The binder covers a surface of a GIY-YIG nuclease family protein from Escherichia coli that runs from a polar loop, across neighbouring strands, to a short helix bearing both acidic and hydrophobic side chains. It is an 89-residue minibinder and meets this surface with its third and fourth helices.

Target sequence: MKQQYLYLVYAVNRHTGNNAIKLGFTTNPSQRLQQLCKRNKHWQYSAMAVFKHPTKNYVKDDEQRIHEHFKRDRISSSYSFSESPTEHYNSYIDVDIFNTLIKLGYEWVNAPIQQQVPQSAMFEWC

Starting binder sequence: SNYTEEELENMSDEELLELIEKKIKELEEEIKTEKDKEKLKRKKYSLQVLKESLIKLKKMMKVPKDSPAYLGVRPNIVYNVHEAFKILQ

Predicted complex (target, then binder):
Amino acid sequence: MKQQYLYLVYAVNRHTGNNAIKLGFTTNPSQRLQQLCKRNKHWQYSAMAVFKHPTKNYVKDDEQRIHEHFKRDRISSSYSFSESPTEHYNSYIDVDIFNTLIKLGYEWVNAPIQQQVPQSAMFEWC
Amino acid sequence: SNYTEEELENMSDEELLELIEKKIKELEEEIKTEKDKEKLKRKKYSLQVLKESLIKLKKMMKVPKDSPAYLGVRPNIVYNVHEAFKILQ
């Protein structure tokens, strides 16, 4: 089984300036960001944070737990998301999602210099 | 208003907070009298980005500065503030 990663990606509405954050999973974080940027003309995606679990290759159950936990913070918009509309949240909870991921044992693999991961692999922007 | 992303990144959280609050107040007043439709659109967009950045910054400031949450959130705030200033030019 290929390694799955959890990711957080910020989005800003191109029309309104509203901020959102998306939580998802992927086996290829760079490809996923590029797909998100290509597929949505209303939301600008950027700043993907990528998380790896040290002992799990399959992370979908944890993603579902997080989505259920933050269910009340989901957003709706008259500007459609290209996919996974139920996976977008008010970006105000970004700290809470980060803390939840760390509490679940995830490692932030594209973190700044003071982490164990080299910063040169960090933050991809559209 | 002509800050580089590096200059914003190097500000203390308190300096950045004060800068954002000042710019929000300026934009709120400018919007009341702006007659150019394109400039009005840009000011409203920038204002919304800054208001949401302010909320996130205040929340981030309550988190330990060596935490993953702080380290992960702050660069996004800096990026958004920089973009909000750039669109006004």
């Amino acid at each position: 089984m290929k390694q799955q990663y959890l990711y957080l990606v910020y989005a800003v509405n191109r029309h309104t300036g509203n901020n959102a954050i998306k939580l998802g999973f992927t086996t290829n974080p760079s490809q996923r960001l590029q797909q998100l940027c290509k597929r949505n003309k209303h939301w600008q995606y950027s700043a993907m944070a990528v998380f790896k679990h040290p002992t799990k290759n399959y992370v979908k159950d944890d993603e579902q737990r997080i989505h259920e936990h933050f269910k009340r913070d989901r957003i709706s918009s008259s500007y459609s998301f290209s996919e996974s509309p139920t996976e977008h949240y008010n970006s105000y909870i970004d700290v809470d999602i980060f803390n939840t991921l760390i509490k679940l044992g995830y490692e932030w693999v594209n973190a700044p210099i003071q982490q164990q991961v080299p910063q040169s692999a960090m933050f991809e922007w559209c | 208003s002509n800050y580089t992303e590096e200059e914003l990144e190097n500000m203390s959280d308190e300096e950045l907070l004060e800068l954002i609050e000042k710019k929000i107040k300026e934009l709120e007043e400018e919007i009341k009298t702006e007659k150019d439709k394109e400039k009005l659109k840009r000011k409203k967009y920038s204002l919304q980005v800054l208001k949401e950045s302010l909320i996130k910054l205040k929340k981030m400031m309550k988190v330990p500065k060596d935490s993953p949450a702080y380290l992960g959130v702050r660069p996004n705030i800096v990026y958004n503030v920089h973009e909000a200033f750039k669109i006004l030019q």

All structures and effects described here come from computational prediction, not measurement, and real binding may differ. Each variant is built on and compared with the reference, the best design up to that point.

The binder bearing K59H and A69V is predicted to hold the target far less well than the reference. In helix 3, the binder's Lys59 forms a salt bridge with target Asp96 and a hydrogen bond to the backbone of Tyr92, while Ala69 in helix 4 rests on target Val95. The variant has no reliable bound structure. Histidine is shorter than lysine and mostly uncharged, but either mutation could be responsible.

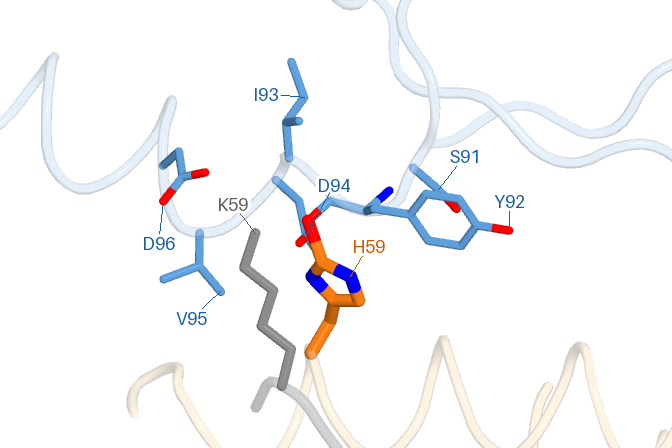
K59H near target Tyr92 and Asp96, with the old side chain in gray, the new one in orange and target residues in blue. These views use one predicted model apiece and draw its polar contacts as dashes; a bond that most other predictions lack is treated as absent in the text.

Predicted affinity after K59F stands far below that of the reference, again without a dependable pose. Phenylalanine can make neither of lysine's polar interactions, which suggests that the position facing target Asp96 needs a positive charge.

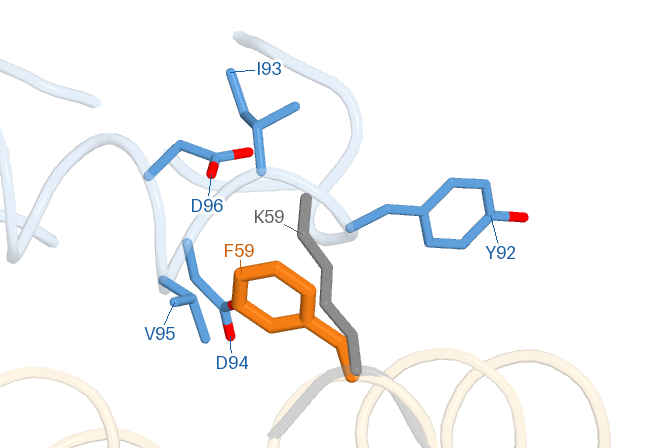
K59F overlaid on the reference pose, near target Tyr92 and Asp96.

With Q48V, modelled binding is stronger, and this variant becomes the reference. In helix 3, Gln48 lies against target Thr16, Gly17 and Asn18 and hydrogen-bonds to Asn18; valine keeps only the packing on Gly17 and Asn18. The binder's Glu52 now bonds to Asn18 instead, and its Tyr45 gains contact with target His15 and a hydrogen bond to the Asn13 backbone. The smaller side chain may let its neighbours settle against the loop.

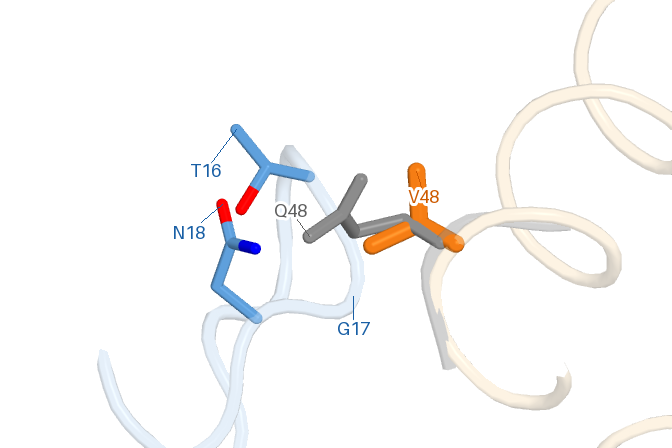
Q48V beside target Thr16, Gly17 and Asn18.

For the complex, L71I is computed to be an affinity-neutral change, so the reference stays. Both isomers pack against target Trp108 from helix 4, and this hydrophobic contact seems indifferent to where the side chain branches. A hydrogen bond from binder Lys56 to target Asn19 disappears at no evident cost.

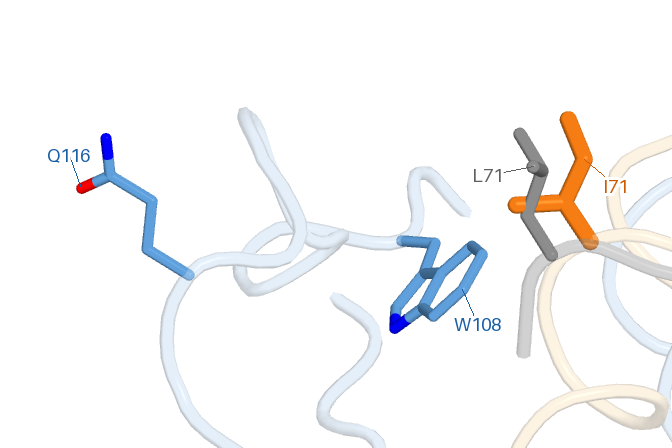
L71I with target Trp108 and Gln116.

With E5S, predicted binding stays put, and the mutation is not kept. Glu5, in helix 1, only grazes target Gln119, and serine makes no lasting contact, so there is little to lose.

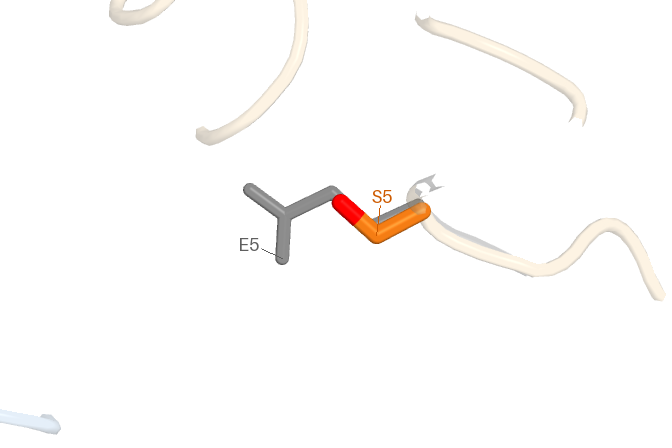
E5S, with the reference binder overlaid on the new pose and no target residue close enough to draw.

V73G appears in the model to hurt binding badly. The binder's Val73, in helix 4, nestles against target Asp94, Val95 and Phe98, whereas glycine merely brushes Tyr10. The binder shifts, and its Tyr79 leaves target Trp125. Removing the side chain probably leaves a gap, and glycine may also loosen the helix.

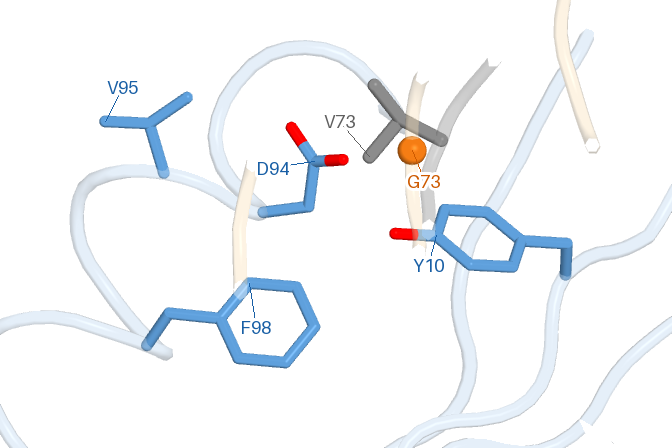
V73G among target Tyr10, Asp94, Val95 and Phe98.

The binder bearing Y45T and A69H is expected to stick far more weakly than the reference. Tyr45, in helix 3, lies along the target loop from Arg14 to Gly17 and bonds to the Asn13 backbone, while Ala69 touches target Val95 and Phe98. No trustworthy pose emerges. Threonine may be too short or histidine too bulky; the pair cannot tell us which.

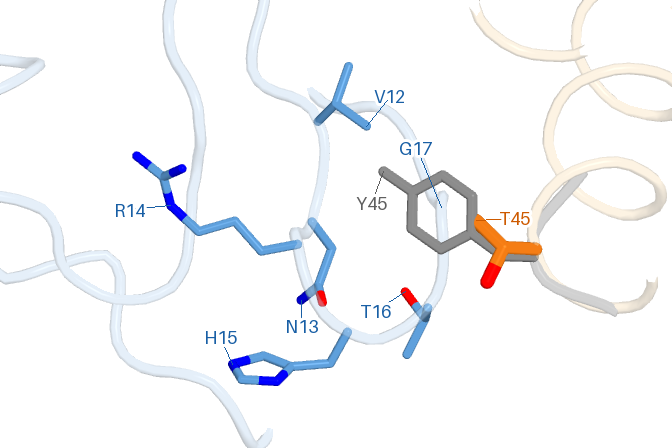
Y45T overlaid on the reference pose, beside target Asn13 to Gly17.

Computed affinity after Y45Q alone also stands far below that of the reference. Glutamine finds no stable contact, and the binder's Val48 and Val49 come away from the loop too. A new salt bridge from binder Lys56 to target Asp94 does not compensate. The broad tyrosine ring appears to anchor this end of helix 3.

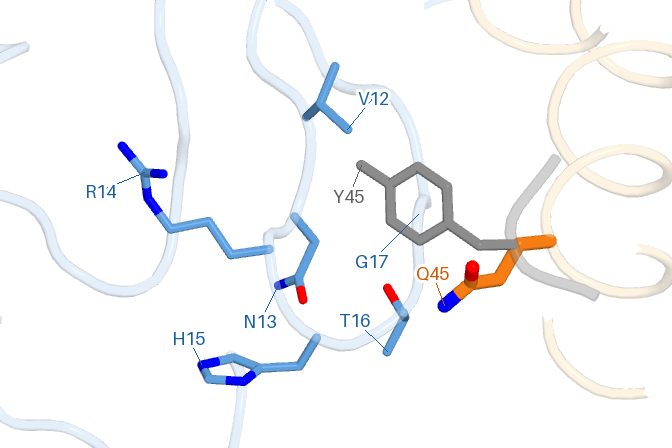
Y45Q beside the target segment from Val12 to Gly17.

For the V73L variant, predicted binding is much weaker. Valine's contacts with target Asp94, Val95 and Phe98 give way to a complex that cannot be placed with confidence. Since glycine also fares poorly, the site seems to select for size, with leucine too long despite being hydrophobic.

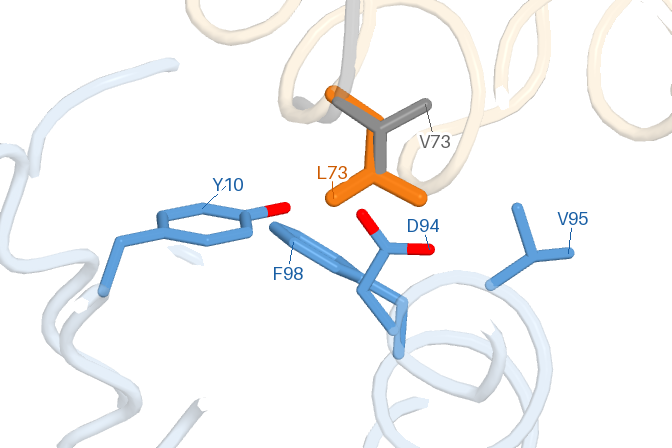
V73L overlaid on the reference pose, near target Asp94, Val95 and Phe98.

In the modelled complex, E52K is a strongly affinity-reducing change. Glu52, in helix 3, hydrogen-bonds to target Asn18 and the Asn19 backbone. Lysine drops both bonds and engages only Tyr92; the pose moves, and binder Lys56 and Asn80 lose their bonds to Asn19. A likely reason is that lysine's amine cannot accept hydrogen bonds as a carboxylate does.

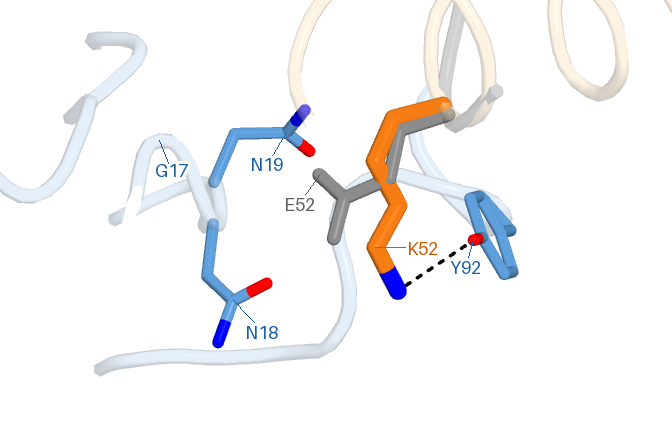
E52K with target Asn18, Asn19 and Tyr92.

Under E5Q, expected binding holds steady, and the reference is unchanged. Glutamine gives up the binder's faint contact with target Gln119, so the charge here seems unimportant.

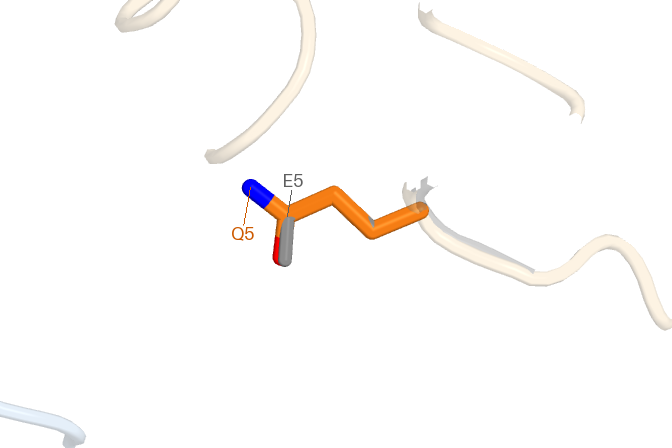
E5Q, with the reference binder overlaid on the new pose and no target residue within drawing range.

Y79S with N80Y seems binding-neutral in the prediction and is not carried forward. In helix 4, Ser79 loses tyrosine's contact with target Trp125, while Tyr80 trades asparagine's hydrogen bond to Asn19 for packing on Asn19 and Trp125. One ring may simply stand in for the other. Binder Tyr45 also loses its bond to target Asn13, suggesting that its packing matters more than that bond.

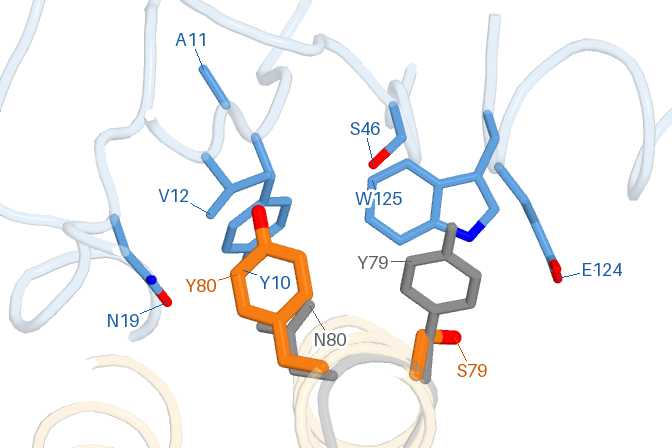
N80Y and Y79S near target Asn19 and Trp125.

The binder bearing K56R is predicted to grip the target better and becomes the reference. Lys56, in helix 3, packs on target Ser91 and Tyr92 and bonds to Asn19. Arginine keeps the packing and replaces that bond with a salt bridge to Asp94, plus packing and a hydrogen bond to Tyr10. Its broad guanidinium group can serve several partners at once, which plausibly explains the gain.

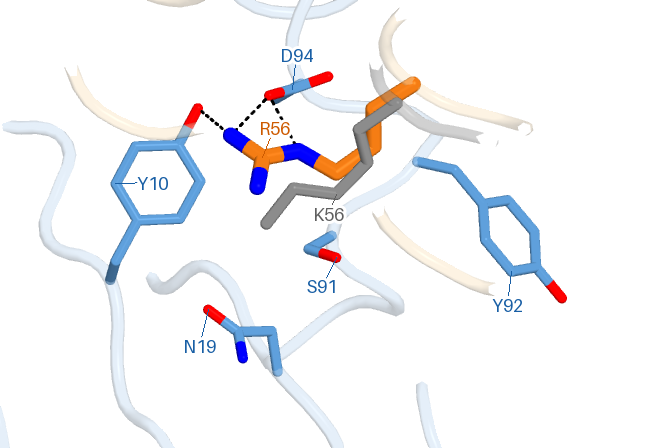
K56R among target Tyr10, Asn19, Ser91, Tyr92 and Asp94.

Modelled affinity after K59R and G72W stands above that of the reference, and both are carried forward. Arg59 preserves the salt bridge to target Asp96 and packs on Tyr92 instead of bonding to its backbone. In helix 4, Gly72 hardly reaches target Phe98 and Trp108, but tryptophan contacts both, along with Leu8, Tyr10, Ile21 and Ala49, and hydrogen-bonds to the Ala47 backbone. Binder Pro68 moves onto Phe98 and Trp108, while Val73 retains only Asp94. Filling a hydrophobic pocket is an attractive explanation, though neither mutation is tested alone.

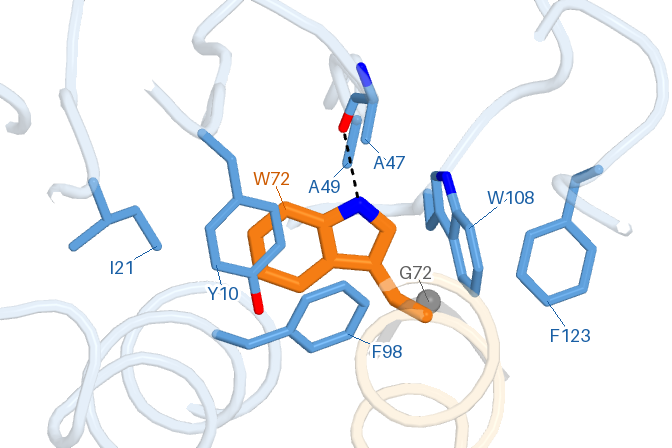
G72W among target Tyr10, Ile21, Ala47, Ala49, Phe98 and Trp108.

When V48L is paired with A69L, computed binding is far weaker than that of the reference. Leu48 loses valine's hold on target Gly17 and Asn18, and Leu69 keeps Phe98 but not Val95. The binder slides, pulling its Tyr45 off target Asn13, His15 and Thr16. Either leucine may be too large for a closely fitting site.

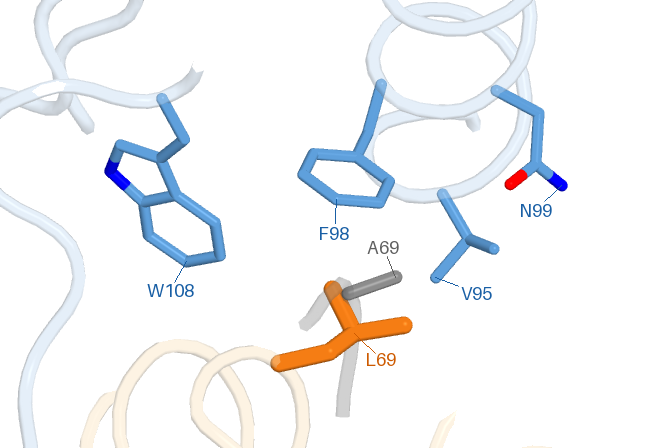
A69L near target Val95, Phe98 and Asn99.

A69S is predicted to leave the affinity of the complex about the same, so alanine stays. Serine keeps the contacts with target Val95 and Phe98 and adds a hydrogen bond to Asn99. That bond may only repay the cost of taking the hydroxyl out of water.

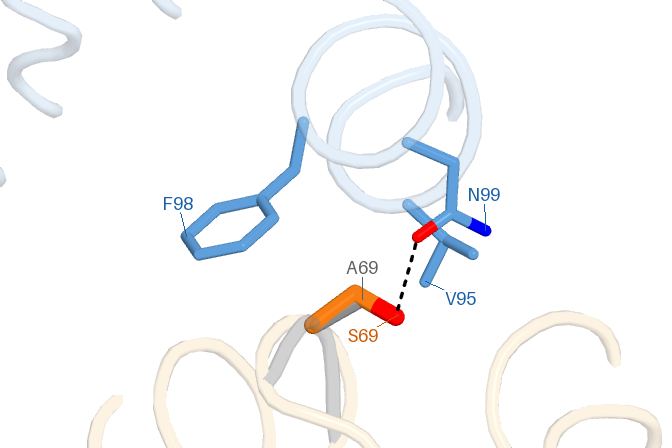
A69S with target Val95, Phe98 and Asn99.

With E52Q and Y79W, modelled binding stays where it is, and neither is kept. Gln52 loses the hydrogen bond to target Asn18 but retains the one to the Asn19 backbone and packs on Asn18, Asn19 and Tyr92. Tyr79 has no persistent contact in this reference, while Trp79 reaches target Gln44. Unless the two effects cancel, position 52 seems to need a hydrogen-bond acceptor more than a negative charge.

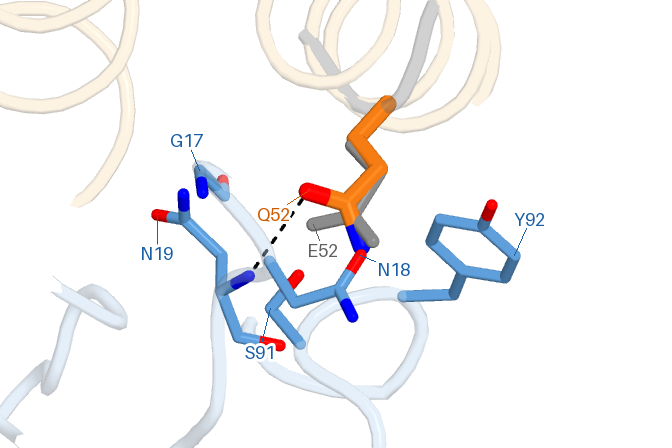
E52Q with target Asn18, Asn19 and Tyr92.

E5L looks neutral for predicted binding and is set aside. Like serine and glutamine, leucine loses the marginal touch on target Gln119 and finds no other partner.

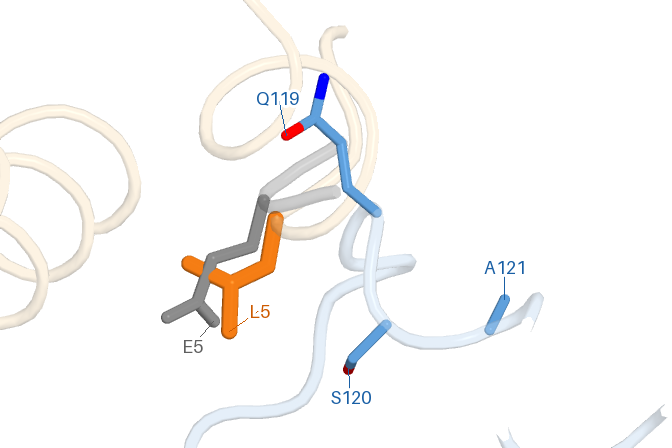
E5L near target Gln119, Ser120 and Ala121.

The best design overall carries Q48V, K56R, K59R and G72W. It has a confidently modelled interface and is predicted to bind far better than the starting binder.

Final binder sequence: SNYTEEELENMSDEELLELIEKKIKELEEEIKTEKDKEKLKRKKYSLVVLKESLIRLKRMMKVPKDSPAYLWVRPNIVYNVHEAFKILQ

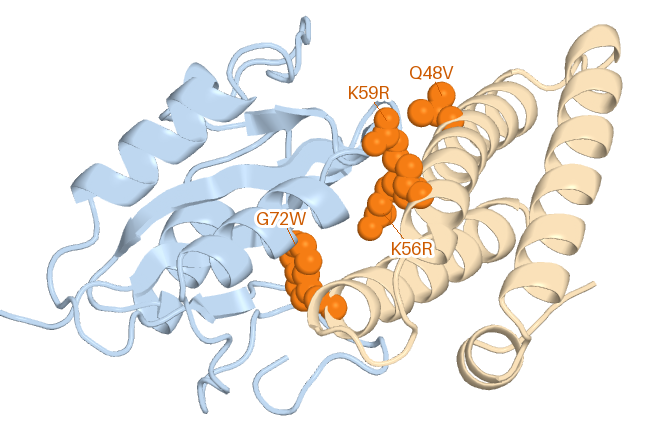
The whole final complex, with the target in pale blue, the binder in pale orange and side chains that differ from the start as orange spheres.

Against this target, the predictions favor a helix 3 that follows the loop from Asn13 to Asn19, using a tyrosine ring at binder position 45, a compact valine at 48 and a hydrogen-bond acceptor at 52. Further along, they favor long, positive side chains: arginine at 56 for target Tyr10 and Asp94, and lysine or arginine at 59 for Asp96.

On helix 4, the favored arrangement has tryptophan at 72, seen only together with Arg59, in the pocket lined by target Tyr10, Phe98 and Trp108. Around it sit alanine or serine at 69, leucine or isoleucine at 71 and valine at 73. Binder positions 5, 79 and 80 offer no predicted gain in the variants tried. The predictions argue against losing the ring at 45, placing lysine at 52, removing the charge at 59, or swapping the valine at 73 for glycine or leucine. Larger residues at 69, and leucine at 48, also look risky, although they appear only alongside other mutations.